# Reshaping a nanobody against RusA

The surface covered by the nanobody lay on RusA, a crossover junction endodeoxyribonuclease from Kushneria konosiri. It spanned a strand near the N terminus, neighbouring strands, a helix and adjoining loops.

Target sequence: MEAPAREGGPMITLSMPYPPSTNRLWRSARTNGKTKVLSSDEAKRFYSHAAVAIAEQGARGRKLAGPIEMTVTLYPRNRAKFDIDNRLKSLLDAFTKSAVWIDDSQVQRITVERAEEIVKEGRCIVTISTIGERS

Starting nanobody: QVQLVETGGGLVQAGGSLRLSCAASGNTSGILLRGWFRQAPGKQRELVAAININGTTNYADSVKGRFTISRDNTKGSVYLQMNSLKPEDTAVYYCAAGVIMITVSDVAYWGRGTQVTVSS

Predicted complex (target, then binder):
């Protein structure tokens, strides 16, 4: 099916599990006397849940082409301080792993906001849209 | 099941304004994206504007600066304020709801449409 001609570009909004911070993506382990860096259990759980959420909402395999703008609203699980930008890597990786786009280098603009509402376990709302003429 | 009902269409002179409303009823728990499409005679249905549950918007280039999409979370209604209307804005305007607005077939729910006619 050829993609239809359109003005304003496609728009996808997904409910996503709360992404782990960048410093919680990896863990160290020893193998044959060497230290190796492996995915953490928190990271593995996030990527598994993210893949399911992306698929269930119909976004897996879309392979959006061209320049992309992404907006993220984070609903934290508590009032603890956190940097709002250090959770983006896992989100970008999740969308790439599920082929929502072709490659995360397509993302030209990201806006991240912290919501006032606290949600048990946390969540985020992610909107992905194509950038029109200014690519 | 979700039902979408548009109101506010009509006939207006070029340069004028109209405000469309879209009421949603039924179970809206899976809807994260609301929007407006339009279809002019002999043309394909096209996205005009979309808004997510947090107020993030996107607009077709042809309407940027003239049209504003908004939502009232208390009433569950979505609005399209159309200013500086031109004859080429003449179309049937459809309310849409879902999570993906890439193609017409991606839209989960449609309204029945409301006619907007802009005379020169």
């Amino acid at each position: 099916m050829e993609a239809p001609a359109r003005e304003g570009g496609p728009m996808i909004t997904l409910s996503m599990p709360y992404p782990p911070s960048t410093n919680r993506l990896w863990r160290s382990a020893r193998t044959n006397g060497k230290t190796k860096v492996l995915s953490s259990d928190e990271a593995k759980r996030f990527y598994s849940h993210a893949a399911v959420a992306i698929a269930e909402q119909g976004a897996r395999g879309r392979k959006l082409a061209g320049p992309i703008e992404m907006t993220v609203t984070l609903y934290p699980r508590n009032r603890a301080k956190f940097d709002i930008d250090n959770r983006l890597k896992s989100l970008l990786d999740a969308f790439t792993k599920s082929a929502v786009w072709i490659d995360d280098s397509q993302v030209q603009r990201i806006t991240v906001e912290r919501a006032e509402e606290i949600v048990k376990e946390g969540r985020c709302i992610v909107t992905i849209s194509t950038i029109g003429e200014r690519s | 099941q979700v039902q979408l009902v548009e109101t506010g269409g009509g006939l207006v002179q070029a340069g004028g304004s109209l405000r469309l409303s879209c009421a949603a009823s039924g179970n809206t728990s899976g809807i994260l994206l609301r929007g407006w499409f339009r279809q002019a005679p002999g043309k394909q249905r096209e996205l005009v504007a979309a808004i997510n549950i947090n107020g993030t918007t996107n607009y077709a280039d042809s309407v940027k600066g003239r049209f504003t999409i908004s939502r009232d979370n208390t009433k569950g209604s979505v609005y399209l304020q159309m200013n500086s209307l031109k004859p080429e804005d003449t179309a049937v305007y459809y309310c849409a709801a879902g999570v993906i607005m890439i193609t017409v077939s991606d839209v989960a729910y449609w309204g029945r449409g409301t006619q907007v006619t802009v005379s020169s």

Numbering was sequential along each chain, not by an antibody scheme. All structures and outcomes were computed predictions, not laboratory measurements.

## Mutant 1

Binder leucine 33 was changed to valine, asparagine 54 to phenylalanine and valine 99 to asparagine. Leu33 had covered target Met11, Ile12 and Thr13, Asn54 had hydrogen-bonded to Thr73 and Tyr75, and Val99 had paired backbones with Thr13 and touched Gln57.

Once these swaps were introduced, the nanobody became a tighter predicted binder and the running best. Val33 let go of Ile12, Phe54 lay against Thr73 and Ile125, and Asn99 kept the pairing while hydrogen-bonding to Gln57. The ring may have suited Ile125's hydrophobic surface, though no swap was isolated.

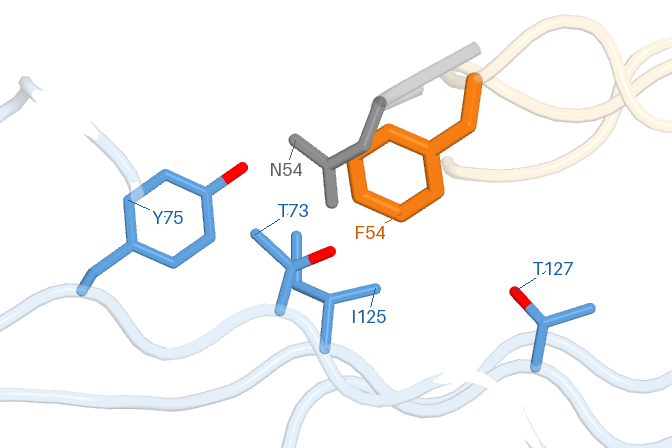
Asparagine 54 to phenylalanine near target Thr73, Tyr75 and Ile125, with the old side chain gray, the new one orange and target residues blue. Dashes in these pictures mark polar contacts in a single prediction; the discussion ignores those that don't recur across predictions.

## Mutant 2

Asparagine 52 became aspartate and threonine 57 serine. Asn52 had touched target Met11 and hydrogen-bonded to Thr13 and Thr127; Thr57 had grazed Met11.

What the pair did to predicted binding was weaken it greatly. No reliable binding arrangement emerged, leaving the cause unclear.

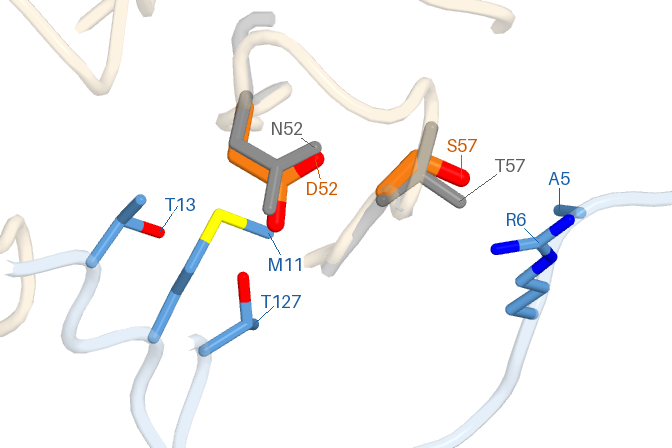
Asparagine 52 to aspartate and threonine 57 to serine, overlaid on the earlier pose near target Met11, Thr13 and Thr127.

## Mutant 3

Asparagine 52 to aspartate was combined with glycine 30 to serine and valine 104 to proline. Only Asn52 had steadily engaged the target.

These swaps sharply weakened predicted binding. Asp52 kept its bond to target Thr127 but lost Met11 and Thr13, while binder Leu47 and Asn58 reached target Gly9. Aspartate lacks asparagine's hydrogen-bond donor, which might explain the release of Thr13, though not necessarily the outcome.

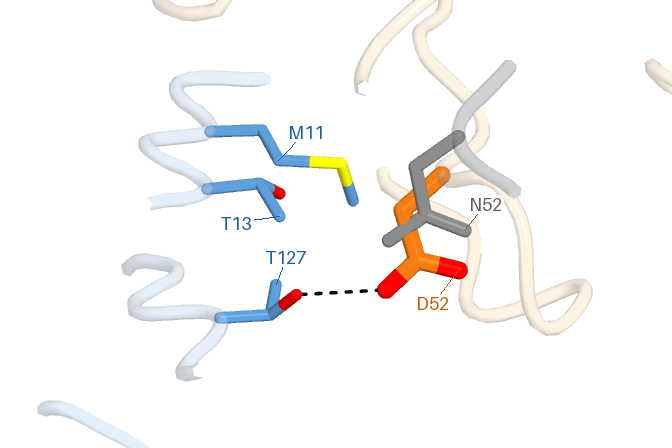
Asparagine 52 to aspartate beside target Met11, Thr13 and Thr127.

## Mutant 4

Glycine 30 to serine, asparagine 52 to aspartate and threonine 57 to serine came together. Gly30 had lacked a steady partner, Asn52 had linked target Thr13 and Thr127, and Thr57 had skimmed Met11.

Incorporating all three boosted predicted affinity, giving a new running best. Asp52 bonded to and rested against Thr127, and binder Leu47 met target Gly9 and Pro10. Only Ser30 distinguished this from mutant 2, yet it made no lasting contact, so the contacts did not explain the reversal. Asp52's effect apparently depended on context.

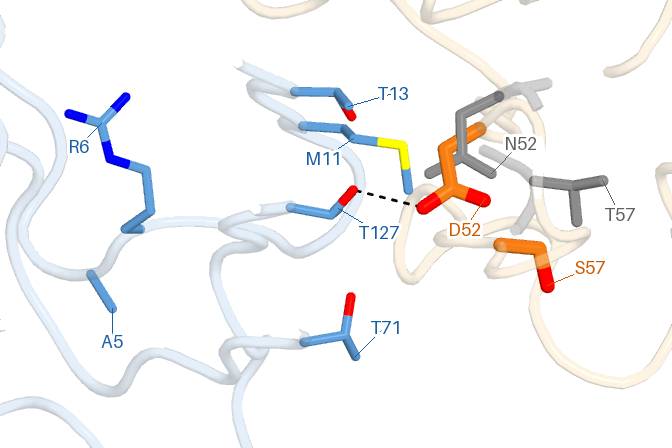
Asparagine 52 to aspartate and threonine 57 to serine near target Met11, Thr13 and Thr127.

## Mutant 5

Valine 33 became asparagine and serine 57 alanine. Val33 had rested on target Met11 and Thr13; Ser57 had brushed Met11.

With these swaps, the modelled binder held the target less firmly. Asn33 kept Met11 and hydrogen-bonded to Thr13, but binder Ile100 lost target Arg62 and Asp61 lost its bond to Gly8. A polar amide may have been a poor substitute for nonpolar packing.

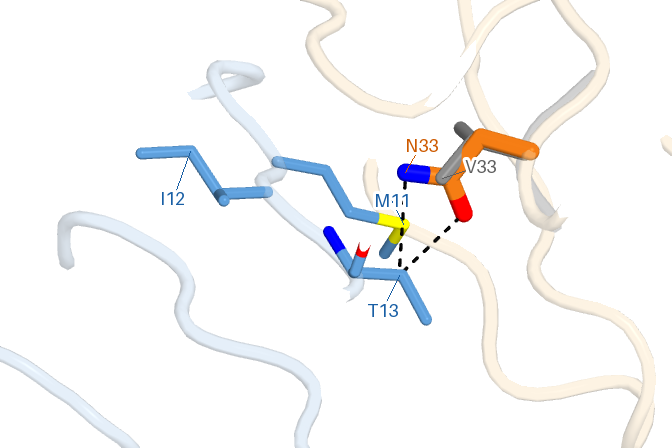
Valine 33 to asparagine beside target Met11, Ile12 and Thr13.

## Mutant 6

Threonine 56 was swapped to lysine and valine 104 to proline. Thr56 had only grazed target Met11 and Thr71; Val104 had no consistent partner.

This mutant was a keeper, predicted to bind better, and became the running best. Lys56 formed a salt bridge with target Glu69, and binder Asp61 bonded to the backbone of target Glu133. Lysine's reach and complementary charge probably helped, although Pro104, still without steady contact, may have shaped its loop.

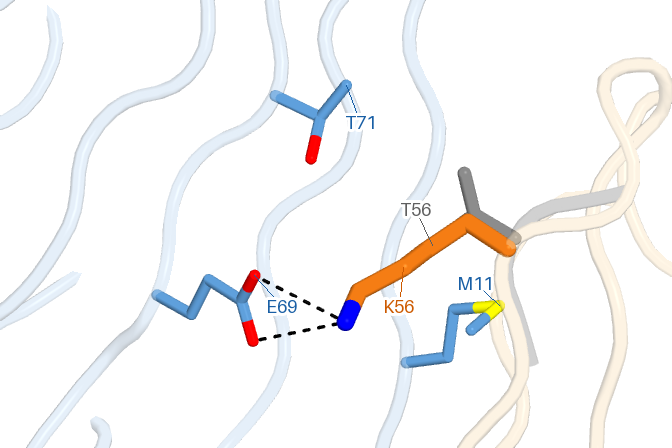
Threonine 56 to lysine near target Met11, Glu69 and Thr71.

## Mutant 7

Alanine 50 and asparagine 99 each became tyrosine, and isoleucine 102 tryptophan. Ala50 had touched target Met11, Asn99 had paired with Thr13's backbone, and Ile102 had covered Pro10 and Ile12.

Once these were introduced, the nanobody became a far weaker predicted binder, with no dependable placement. Three large rings may have crowded the target strand.

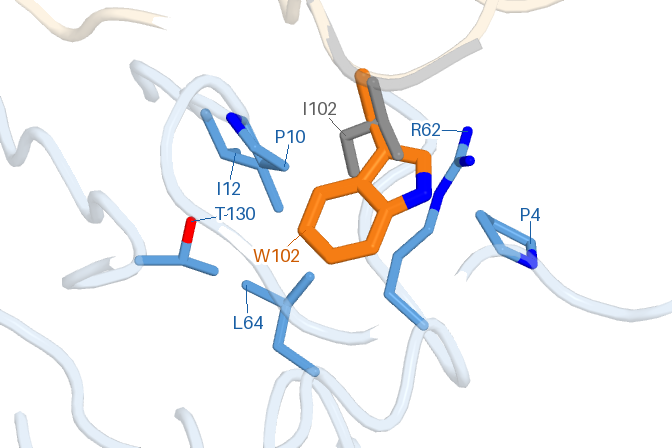
Isoleucine 102 to tryptophan, overlaid on the earlier pose near target Pro10, Ile12 and Arg62.

## Mutant 8

Leucine 32 became threonine, aspartate 52 tyrosine and asparagine 99 leucine. The old residues had met target Thr13 and Leu14, Thr127, and Thr13's backbone, respectively.

Their effect on predicted binding was to weaken it severely, and the modelled placement was uncertain. Reduced hydrophobic cover at 32 or added bulk at 52 could have contributed.

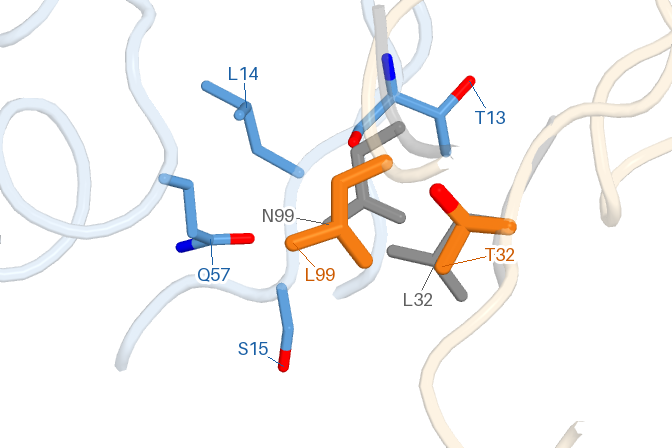
Asparagine 99 to leucine and leucine 32 to threonine, overlaid on the earlier pose near target Thr13, Leu14 and Gln57.

## Mutant 9

Valine 33 returned to leucine and asparagine 99 to valine, while methionine 101 became phenylalanine. Val33 had touched target Met11 and Thr13; Asn99 and Met101 had paired backbones with Thr13 and Met11, respectively.

The swaps left predicted binding essentially unchanged, and mutant 6 remained the running best. Leu33 regained target Ile12, and both pairings survived, presumably because main-chain bonds can tolerate different side chains.

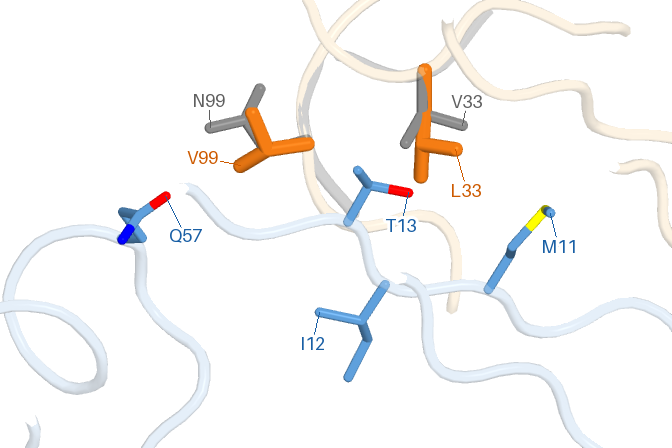
Valine 33 to leucine and asparagine 99 to valine near target Met11, Ile12, Thr13 and Gln57.

## Mutant 10

Serine 57 became leucine, asparagine 58 isoleucine and aspartate 106 phenylalanine. Ser57 had skimmed target Met11, Asn58 had hydrogen-bonded to the Pro10 and Thr130 backbones, and Asp106 had formed a salt bridge with Arg62.

Incorporating these swaps greatly reduced predicted affinity. Ile58 lay against Gly8, Pro10 and Met11, Phe106 leaned on Arg62, and binder Leu47 and Ala50 lost their contacts. Nonpolar packing apparently could not replace the polar links.

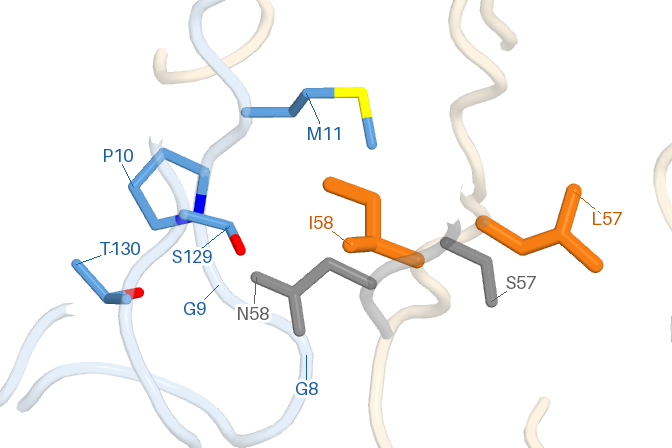
Asparagine 58 to isoleucine and serine 57 to leucine near target Pro10, Met11 and Thr130.

## Mutant 11

Phenylalanine 54 and aspartate 106 each became arginine, and tyrosine 59 glutamine. Phe54 had covered target Thr73 and Ile125, Asp106 had bridged to Arg62, and Tyr59 had paired backbones with Gly9.

With these swaps, the modelled binder held the target far less firmly. Arg54 hydrogen-bonded to Thr71, Thr73, Ile125 and Thr127, but Gln59 lost the pairing and Arg106 sat near positively charged Arg62. Repulsion and lost anchoring plausibly outweighed the new bonds.

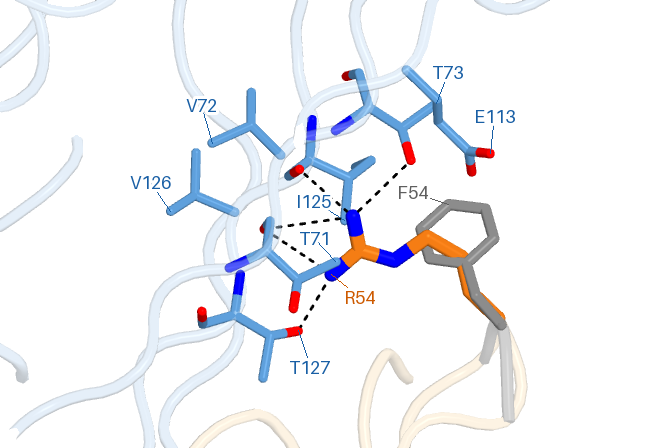
Phenylalanine 54 to arginine near target Thr71, Thr73, Ile125 and Thr127.

## Mutant 12

Alanine 50 became leucine, aspartate 52 arginine and isoleucine 102 methionine. These positions had contacted target Met11, Thr127, and Pro10 with Ile12, respectively.

This mutant was dropped, predicted to bind far worse. It had no trustworthy docked position; larger residues at 50 and 52 may have lacked room.

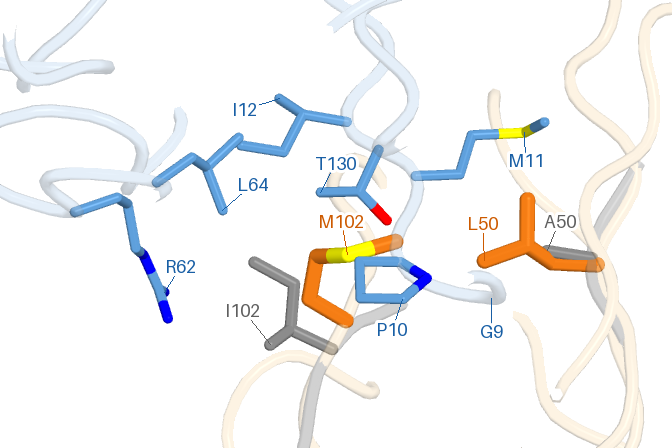
Isoleucine 102 to methionine and alanine 50 to leucine, overlaid on the earlier pose near target Pro10, Met11 and Ile12.

## Mutant 13

Aspartate 52 became alanine, phenylalanine 54 leucine and isoleucine 102 arginine. Asp52 had bonded to target Thr127, Phe54 had covered Thr73 and Ile125, and Ile102 had touched Pro10 and Ile12.

Once these were introduced, the nanobody became a much weaker predicted binder. Leu54 kept its partners, but Ala52 lost the hydrogen bond, and Arg102 left Ile12 and approached Arg62. The missing bond and like charges were both plausible causes.

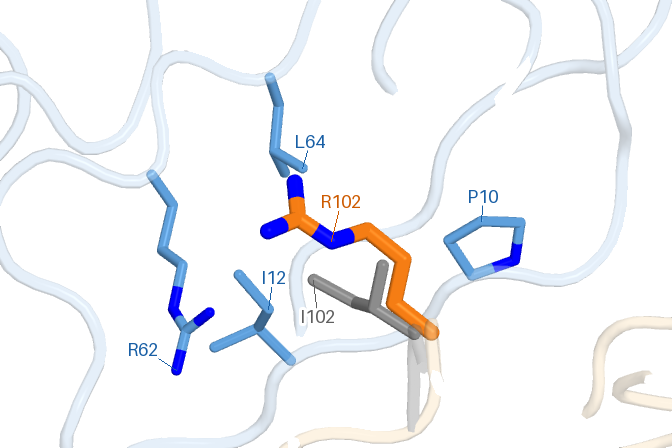
Isoleucine 102 to arginine near target Pro10, Ile12 and Arg62.

## Mutant 14

Valine 33 became phenylalanine, isoleucine 51 tyrosine and tyrosine 59 phenylalanine. Val33 had touched target Met11 and Thr13, Ile51 had grazed Met11, and Tyr59 had paired with Gly9's backbone.

What these swaps did to predicted binding was weaken it drastically, leaving no credible arrangement. Rings at 33 and 51 may have been too bulky near Met11.

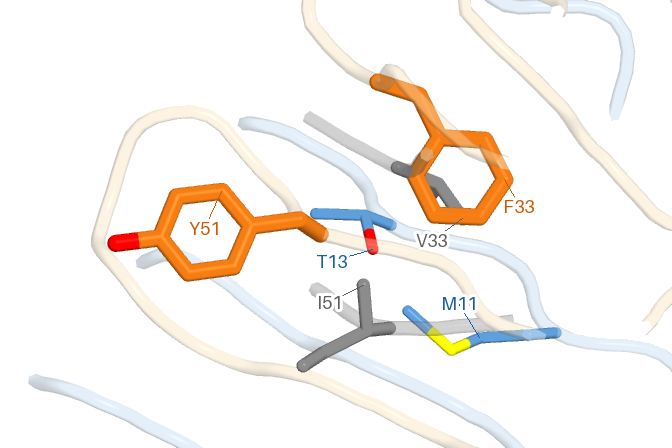
Valine 33 to phenylalanine and isoleucine 51 to tyrosine beside target Met11 and Thr13.

## Mutant 15

Isoleucine 51 became aspartate, while aspartate 52 and asparagine 58 each became serine. Ile51 had brushed target Met11, Asp52 had bonded to Thr127, and Asn58 to the Pro10 and Thr130 backbones.

The swaps greatly weakened predicted binding. Ser52 touched Thr127 without bonding, and Ser58 bonded to Gly9's backbone instead. Serine was probably too short for the former links, and Asp51 may have disturbed the nanobody's own packing.

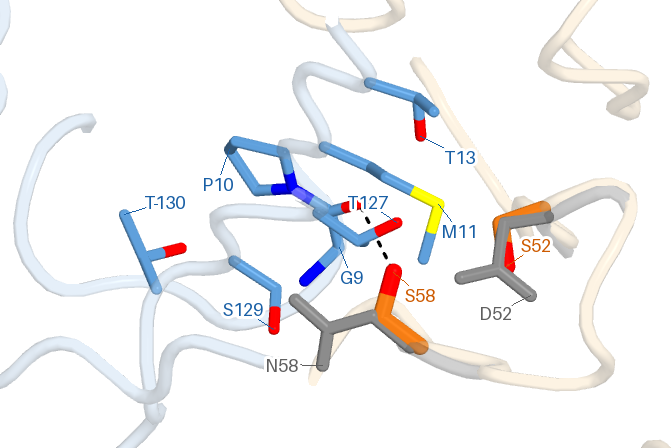
Asparagine 58 to serine and aspartate 52 to serine near target Gly9, Pro10, Thr127 and Thr130.

## Mutant 16

Isoleucine 51 and asparagine 99 each became leucine, and lysine 56 isoleucine. Ile51 had skimmed target Met11, Asn99 had paired with Thr13, and Lys56 had bridged to Glu69.

Incorporating these swaps steeply reduced predicted affinity, and no convincing placement emerged. Removing the salt bridge may have mattered, though Leu99 had also appeared in mutant 8.

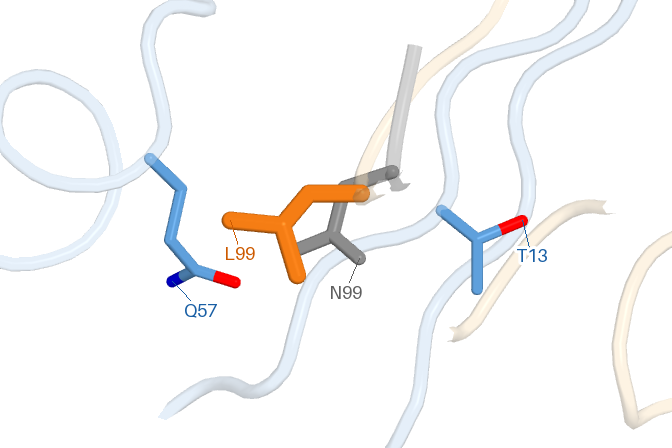
Asparagine 99 to leucine, overlaid on the earlier pose near target Thr13 and Gln57.

## What the target wanted

Mutant 6 was the overall best, predicted to bind far better than the start, with a confidently modelled interface. It carried Ser30, Val33, Asp52, Phe54, Lys56, Ser57, Asn99 and Pro104.

Final nanobody: QVQLVETGGGLVQAGGSLRLSCAASGNTSSILVRGWFRQAPGKQRELVAAIDIFGKSNYADSVKGRFTISRDNTKGSVYLQMNSLKPEDTAVYYCAAGNIMITPSDVAYWGRGTQVTVSS

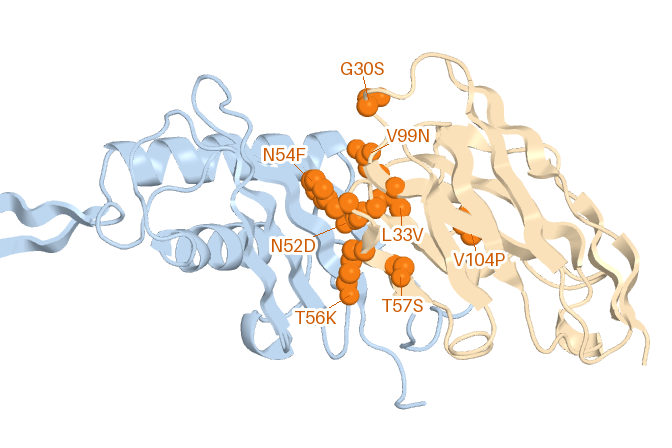
The final complex, with the target pale blue, the binder pale orange and side chains differing from the start as orange spheres.

The predictions favored backbone pairing of binder positions 59, 99 and 101 with target Gly9, Thr13 and Met11. Around these, they favored aliphatic side chains at 32, 33, 100 and 102, a small residue at 50, and phenylalanine at 54 against target Ile125. They also favored polar partners that reached: binder Asp52, in the right context, to Thr127; Asn58 to the Pro10 and Thr130 backbones; Lys56 to Glu69; and Asp106 to Arg62.

They disfavored positive charge near target Arg62, enlarging the residues at 50 to 52, leucine or tyrosine at 99, and removing those polar links. Because swaps came in groups, these preferences remained inferences.